Target, protein GrpE from Helicobacter sp. 15-1451 (possibly a single domain of it): MNPEEVIQNLETRIKELEDSNLRTYADFENTKKRLEREKTQSLEYAYEKIAKDLLPVIDALEMALKSVDDSEITDEIKVKFKEGLSFTLENFLKTLERYGITQIPAEGEFNPQLHECILQAPSEQHQEGEIVQTLQKGYQYKERVLRAALVSVCKH

Starting design, a 65-residue minibinder: QSIYEIAEEAVRRMLAAKARSGGGDSKEEYAEIAAEAVEKAREQGYSEEEVEEAAERLARVIRRL

This is the structural model for those sequences.
Amino acid sequence: MNPEEVIQNLETRIKELEDSNLRTYADFENTKKRLEREKTQSLEYAYEKIAKDLLPVIDALEMALKSVDDSEITDEIKVKFKEGLSFTLENFLKTLERYGITQIPAEGEFNPQLHECILQAPSEQHQEGEIVQTLQKGYQYKERVLRAALVSVCKH
Amino acid sequence: QSIYEIAEEAVRRMLAAKARSGGGDSKEEYAEIAAEAVEKAREQGYSEEEVEEAAERLARVIRRL
């Protein structure tokens, strides 16, 4: 192989390596951009699992409030106890709201993205397909549904 | 009290039982609540057809829970 052929082969190889480096850099930048998006999304929704697991605590507090209303406790003690439970629940819900956890509105037209119909009932005060009652409150974390509201829907 | 209100009350009781158990399996308790609701509907004079429909609704709820 003469020296001119060797030089030409090396120049070809250098160009191939330069093109390969450019493709590798582009692939790296695309991968980096994807991973940065995934990290940002993961951090934005970091509280989803714990928020979902806290919903039974909300349900239990609401049940405790109902139990106080049904009890034979004296009026003064009952009022003070109910006030303390109500403040606790309100503060808990406000704390969740600061982290983007809010109650799903469950009135008006049924929306299968937000509500789950567990019973149907007739109602003179509602049109067919409207929510009659909320049986279990639903919650969302920002725009993600943690738990759909369980509702009864009007059917004549 | 309408038969629909009886069914709603039963579902609220099932949900309360679920909350007390921390989400555990309460199928026996749900069945007892449903049986009480069915008996309440009979005591209030609803027809056996109406009672059976309510029982079917509650059975579907229990499977969902």

The site on GrpE combines a helical patch (Pro56, Asp59, Ala60, Met63) with a mostly strand-built surface that includes Glu116, Ile118 to Pro122, Gln133, Leu135, Gln136, Leu150 and Ser152. The binder's helix 1 runs across both, while its helix 3 meets Glu116, Ile118 and Leu119. All structures here are predictions, and every outcome comes from computed assessment of their interfaces, not from measurement.

Each round changes the parent sequence, meaning the best design up to that point. Substitutions always refer to the binder.

## Round 1: L15M, A16V

With L15M and A16V, the design is less likely to bind, by the model. The binder's Leu15 rests against target Leu135 and Gln136. Methionine keeps Gln136 but trades Leu135 for Leu150, while binder Val11 picks up Leu135. Valine at 16 meets target Met63 just as alanine does. A flexible methionine may fit less snugly than branched leucine, but either substitution could be responsible.

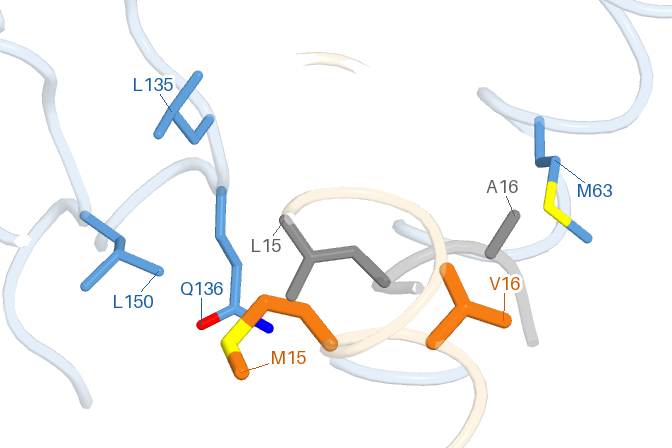
L15M and A16V near target Met63, Leu135, Gln136 and Leu150, with old side chains gray, new ones orange and target residues blue. The close-ups each come from a single predicted structure, whose polar contacts are dashed; the text goes by what most predictions agree on, which may be fewer bonds.

## Round 2: A16G, R57Y

The pair A16G and R57Y underperforms in silico. Glycine removes the methyl group that lies against target Met63, leaving only a glancing contact, and it generally destabilizes helices. Tyrosine at 57 covers target Leu119, as arginine does. Elsewhere, binder Glu8 loses its hydrogen bond to target Ser152 and binder Val11 comes off Leu119, which suggests that helix 1 sits less well.

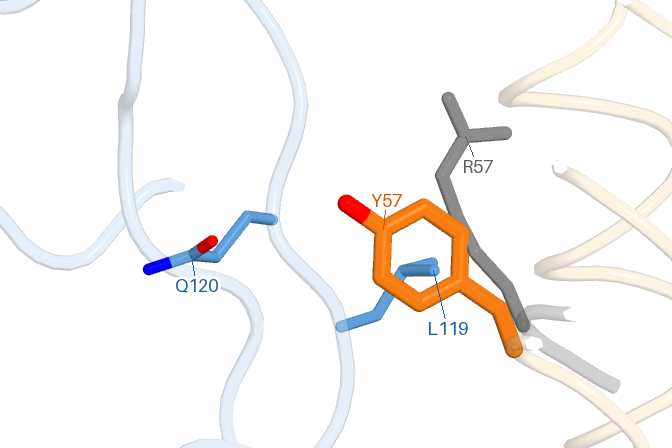
R57Y beside target Leu119 and Gln120.

## Round 3: E8D, V11P

E8D together with V11P is strongly disfavored by the calculation, and no reliable complex emerges. In the parent sequence, Glu8 lies across target Leu119 and Leu135 and hydrogen-bonds to Ser152, while Val11 also touches Leu119. Aspartate has a shorter reach, and proline breaks a helix's backbone hydrogen bonding. Distortion of the main contact helix is a plausible cause.

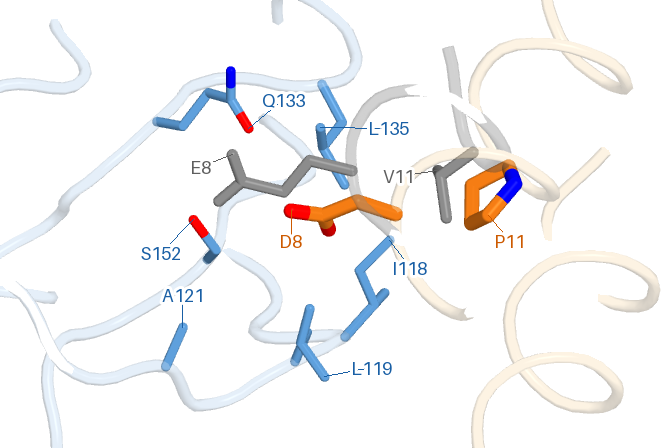
E8D and V11P with target Ile118, Leu119, Ala121, Gln133, Leu135 and Ser152.

## Round 4: L15W, V61Y

Introducing L15W and V61Y makes the design far less likely to bind, by the model. Two aliphatic contacts, binder Leu15 on target Leu135 and Gln136 and binder Val61 on target Ile118, are replaced by large rings. Crowding is a reasonable guess, but the binder's placement is too uncertain to read new contacts.

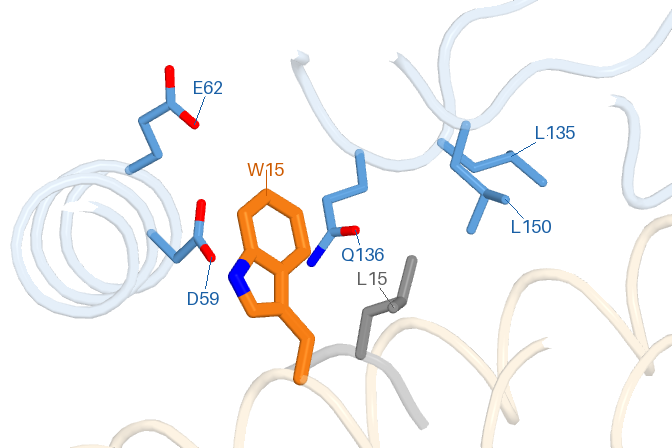
L15W among target Asp59, Glu62, Leu135, Gln136 and Leu150.

## Round 5: A19S, V61I

A19S with V61I is disfavored by the calculation. Binder Ala19 only grazes target Asp59 and Ala60, and serine similarly grazes Pro56 and Asp59. Isoleucine at 61 keeps valine's contact with target Ile118. Binder Val11 even gains target Leu135, and binder Arg64 adds a hydrogen bond to the backbone of target Cys117, so the contacts do not explain the decline.

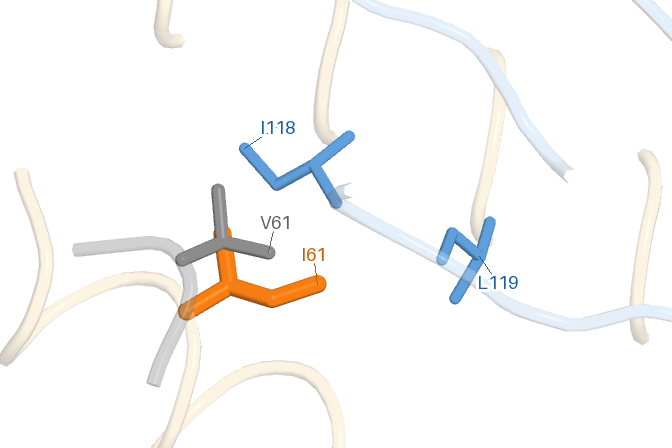
V61I next to target Ile118 and Leu119.

## Round 6: V11I, L15Y

The variant carrying V11I and L15Y underperforms in silico. Binder position 11 switches from target Leu119 to Leu135, while tyrosine at 15 leaves Leu135 for Leu150 and keeps Gln136. Binder Arg12 also loses its hydrogen bond to the backbone of target Thr134. The extra bulk seems to rearrange the packing without improving it.

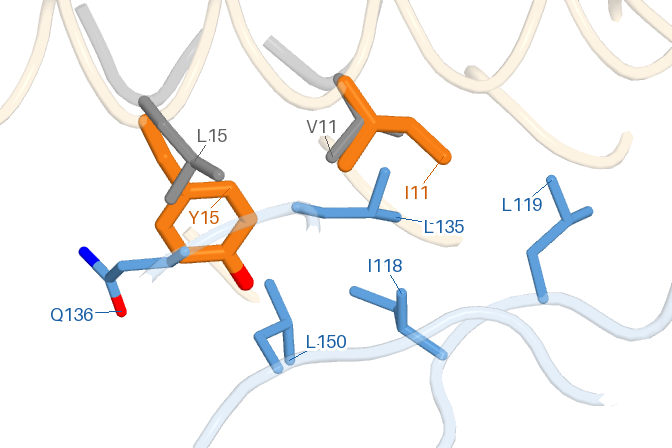
L15Y and V11I against target Ile118, Leu119, Leu135, Gln136 and Leu150.

## Round 7: E8Q, A16L

After E8Q and A16L, the design is less likely to bind, by the model. Glutamine preserves glutamate's contacts with target Leu119, Leu135 and Ser152, hydrogen bond included, and adds Gln133. Leucine at 16 still meets only target Met63. The one visible loss is the bond from binder Arg12 to the target's Thr134 backbone, leaving the cause unclear.

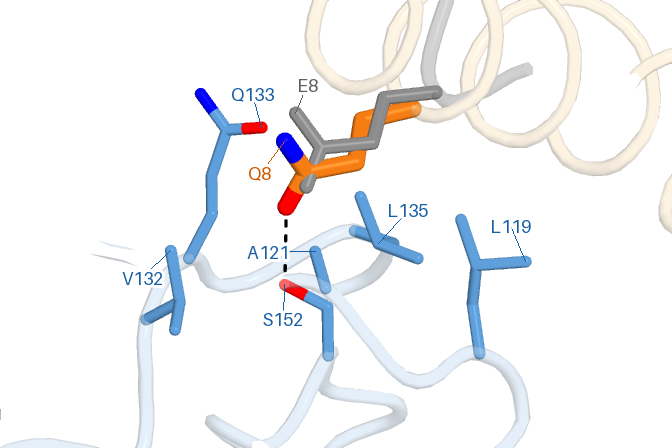
E8Q with target Leu119, Ala121, Val132, Gln133, Leu135 and Ser152.

## Round 8: Y4H, L15R

Combining Y4H and L15R underperforms badly in silico, yielding no trustworthy binding mode. Binder Tyr4 normally lies on target Ala121 and Pro122, and histidine offers them a smaller, more polar ring. Arginine at 15 brings a charge to where leucine meets target Leu135. Both could weaken nonpolar packing.

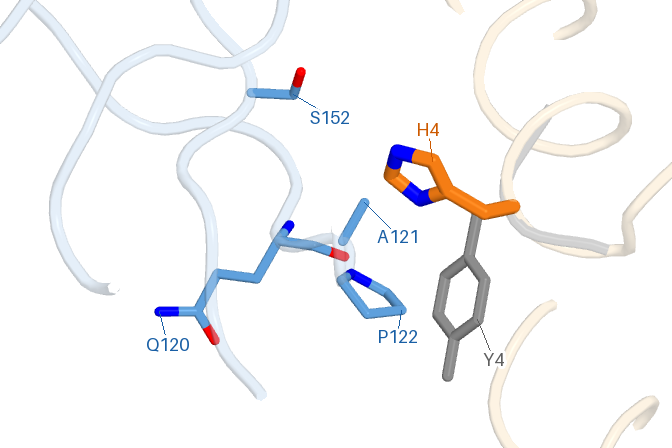
Y4H near target Gln120, Ala121, Pro122 and Ser152, with the variant superimposed on the earlier design's pose.

## Round 9: E8G, L15M

E8G plus L15M is heavily disfavored by the calculation. Glycine gives up the hydrogen bond to target Ser152 and hardly reaches Leu119, Gln133 or Leu135. Binder Met15 touches only target Leu150, and Val11 shifts from target Leu119 to Leu135. New hydrogen bonds from binder Arg57 and Arg64 to the target backbone do not compensate. L15M accompanies a smaller drop in round 1, which hints that emptying position 8 is costly.

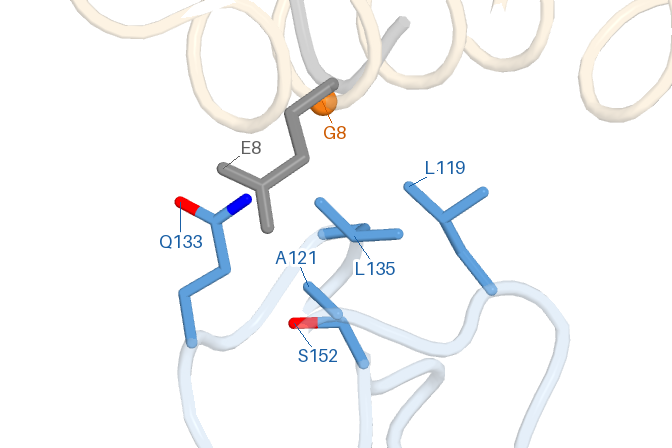
E8G facing target Leu119, Ala121, Gln133, Leu135 and Ser152.

## Round 10: R12M, R20F

With R12M and R20F, the design is about as likely to bind as the parent sequence, by the model, and the parent stays. Methionine drops Arg12's hydrogen bonds to target Gln133 and the Thr134 backbone but remains on Leu135. Phenylalanine at 20 keeps target Met63 and adds Ala60. Either those bonds contribute little or the new packing offsets them.

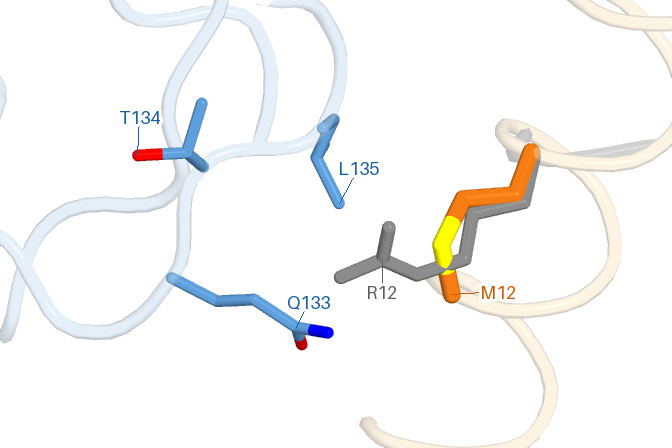
R12M alongside target Gln133, Thr134 and Leu135.

## Round 11: E8R, G22L

E8R with G22L outperforms in silico and becomes the parent sequence. Arginine at 8 stays on target Leu135, leaves Leu119 and Ser152, and hydrogen-bonds to Gln133, while binder Arg12 loses both of its hydrogen bonds. Binder Tyr4 now spreads onto target Leu119 and Gln120 and takes over the bond to Ser152. In the binder's loop, Leu22 reaches target Pro56, where glycine has no lasting contact. The gain may come from a better-seated Tyr4, the loop contact or both.

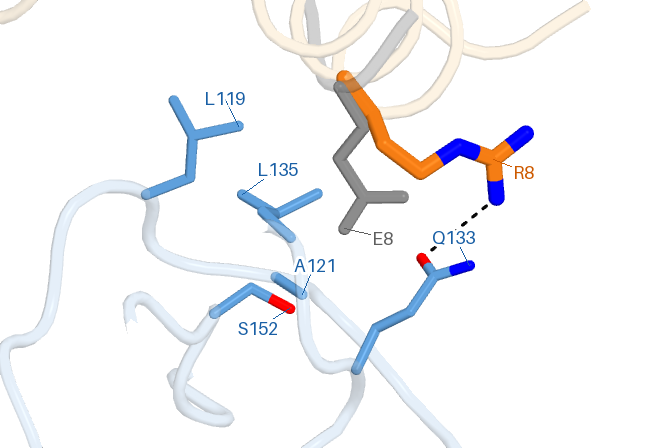
E8R with target Leu119, Ala121, Gln133, Leu135 and Ser152.

## Round 12: E9D, R57Q

Adding E9D and R57Q is favored by the calculation, and both carry forward. Binder position 9 has no consistent target contact with either acid. In the parent sequence, Arg57 only skims target Gln120, whereas glutamine settles against Leu119. A shorter, neutral side chain may suit that nonpolar neighbor, although an indirect effect of Asp9 cannot be excluded.

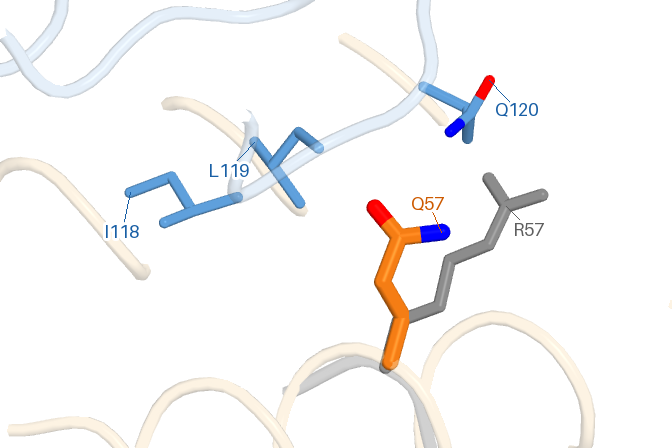
R57Q beside target Ile118, Leu119 and Gln120.

## Round 13: A7Q, A16S

A7Q and A16S leave the design much less likely to bind, by the model, with no dependable docking geometry. Binder Ala7 sits at the edge of target Leu119, and Ala16 lies against target Met63. Both substitutions put polar groups next to nonpolar side chains, and glutamine adds bulk, so these alanines may matter more than their size suggests.

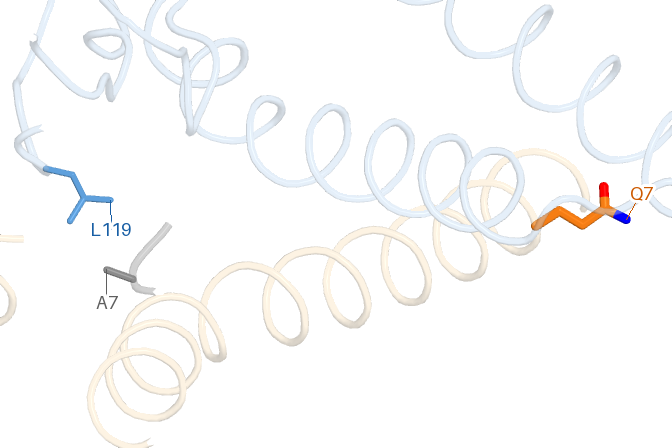
A7Q near target Leu119, with the variant superimposed on the earlier design's pose.

## Round 14: Y4D, A7Y, R20D, L22R

The set Y4D, A7Y, R20D and L22R is strongly disfavored by the calculation, which cannot place the binder with confidence. Tyr4 by now covers target Leu119 through Pro122 and hydrogen-bonds to Gln133 and Ser152, a span aspartate could hardly match. Tyrosine at 7 may crowd target Leu119. Binder Arg20 and Leu22, which rest on target Met63 and Val57 respectively, become an acid and a base. Any of these could contribute.

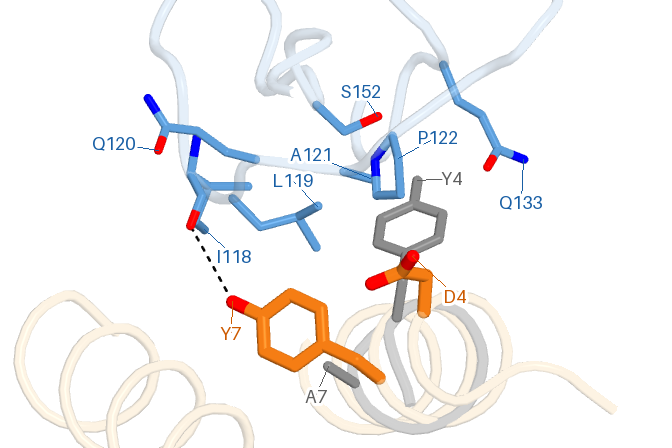
Y4D and A7Y with target Ile118, Leu119, Gln120, Ala121, Pro122, Gln133 and Ser152.

## Round 15: Y4I, R12Y, R20L, R64L

Together, Y4I, R12Y, R20L and R64L underperform by a wide margin in silico. Of Tyr4's whole network, isoleucine retains only target Pro122. Leucine at 20 loses target Met63, leucine at 64 touches target Glu116 but cannot form arginine's salt bridge, and binder Arg8 comes off Leu135. Tyrosine at 12 improves on arginine's faint contacts, meeting target Lys66 and Leu135 and hydrogen-bonding to Gln133, but evidently this is not enough.

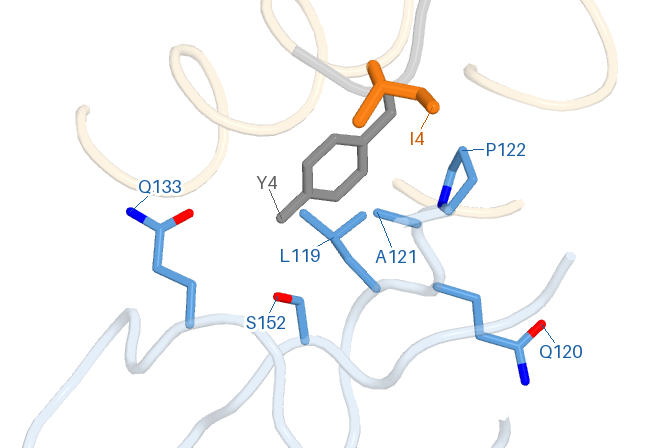
Y4I against target Leu119, Gln120, Ala121, Pro122, Gln133 and Ser152.

## Round 16: Y4H, R8W

Pairing Y4H with R8W makes the design far less likely to bind, by the model. Histidine keeps only target Ala121 and Pro122, losing both of tyrosine's hydrogen bonds. Tryptophan spreads over target Leu119, Val132, Gln133, Leu135 and Ser152 but lacks arginine's bond to Gln133. Smaller contacts come and go elsewhere. Broad packing from position 8 apparently cannot replace this polar network.

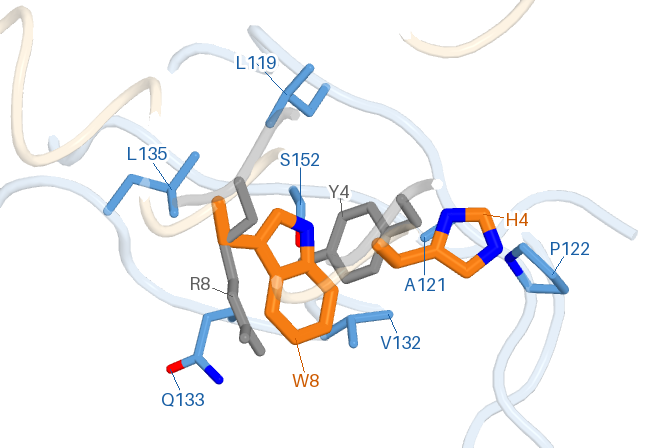
Y4H and R8W among target Leu119, Ala121, Pro122, Val132, Gln133, Leu135 and Ser152.

## Round 17: R12L, L22F, E43R, V61A

The combination of R12L, L22F, E43R and V61A is favored by the calculation and becomes the parent sequence. Leucine at 12 turns arginine's marginal contacts into nonpolar packing on target Leu135. Alanine at 61 sits against target Ile118, which valine only brushes in the previous parent, perhaps because helix 3 can approach more closely. Phenylalanine at 22 gives up target Val57 and just grazes Pro56, and binder position 43 stays off the interface. Positions 12 and 61 are the likeliest contributors, though neither is tested alone.

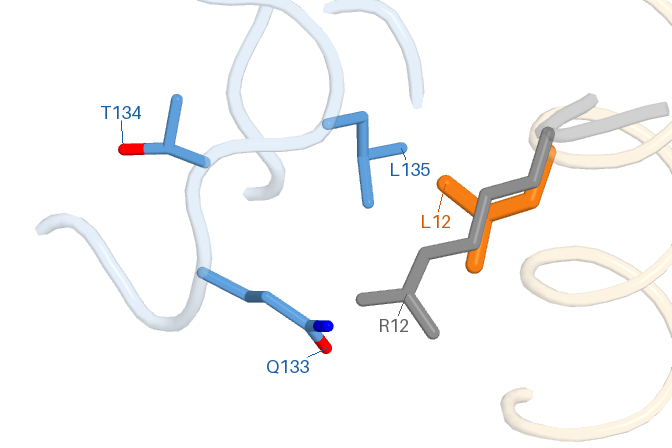
R12L beside target Gln133, Thr134 and Leu135.

## Round 18: Y4I, R8Q, A19F, L65I

With Y4I, R8Q, A19F and L65I, the design underperforms in silico. Isoleucine at 4 reaches only target Ala121 and Val132, while glutamine at 8 takes over the hydrogen bonds to Gln133 and Ser152, possibly softening the loss. Phenylalanine at 19 swaps alanine's contact with target Asp59 for Ala60 and Met63, and binder Ile65 gains target Ile118. However, binder Ala16 loses Met63 and Leu15 loses Gln136, as though the new ring displaces helix 1.

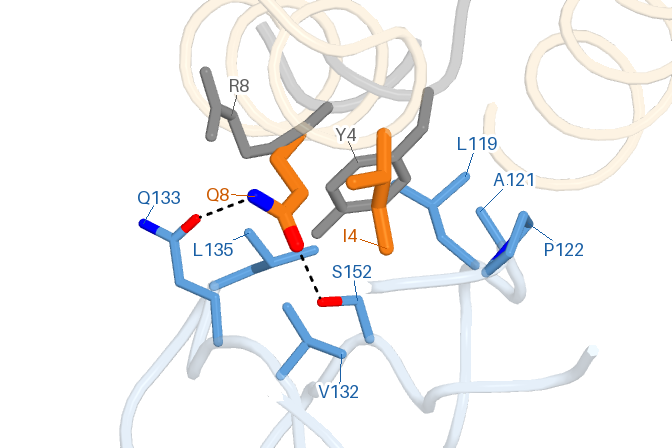
Y4I and R8Q with target Leu119, Ala121, Pro122, Val132, Gln133, Leu135 and Ser152.

## What this target wants from a binder

The best design comes from round 17 and carries E8R, E9D, R12L, L22F, E43R, R57Q and V61A. It far outperforms the starting design in silico, with a confidently predicted interface.

Final sequence: QSIYEIARDAVLRMLAAKARSFGGDSKEEYAEIAAEAVEKARRQGYSEEEVEEAAEQLARAIRRL

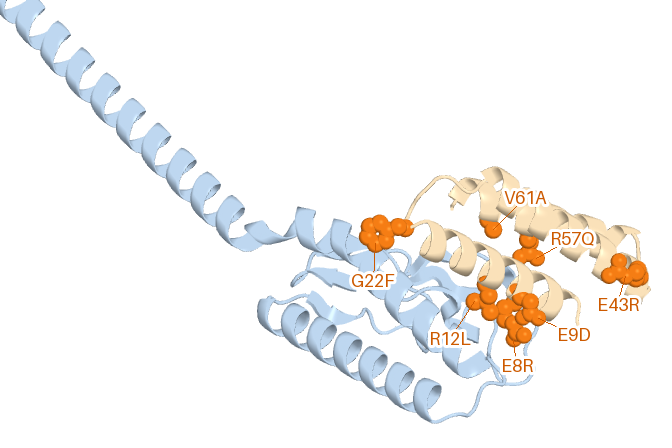
The final complex, with the target pale blue, the binder pale orange and side chains that differ from the start as orange spheres.

Every round combines substitutions, so individual preferences are inferences. The predictions favor tyrosine at binder position 4, with its ring over target Leu119 to Pro122 and hydrogen bonds to Gln133 and Ser152. Every variant that replaces it fares worse.

Along helix 1, they favor modestly sized nonpolar side chains: Ala7 and Val11 on target Leu119, Val11, Leu12 and Leu15 around Leu135, Ala16 on Met63, and Ala19 by Asp59. Arg8 adds a long side chain against Leu135 and may leave Ser152 free for Tyr4. On helix 3, they favor Gln57, which meets target Leu119 and hydrogen-bonds to the Gln120 backbone, a small Ala61 against Ile118, and Arg64 paired with Glu116.

The calculations argue against proline or glycine within helix 1, polar groups at 7 and 16, and any of the replacements tried for Leu15. Large rings at 7, 8, 15, 19, 57 or 61 appear only in disfavored variants, even where they add contacts.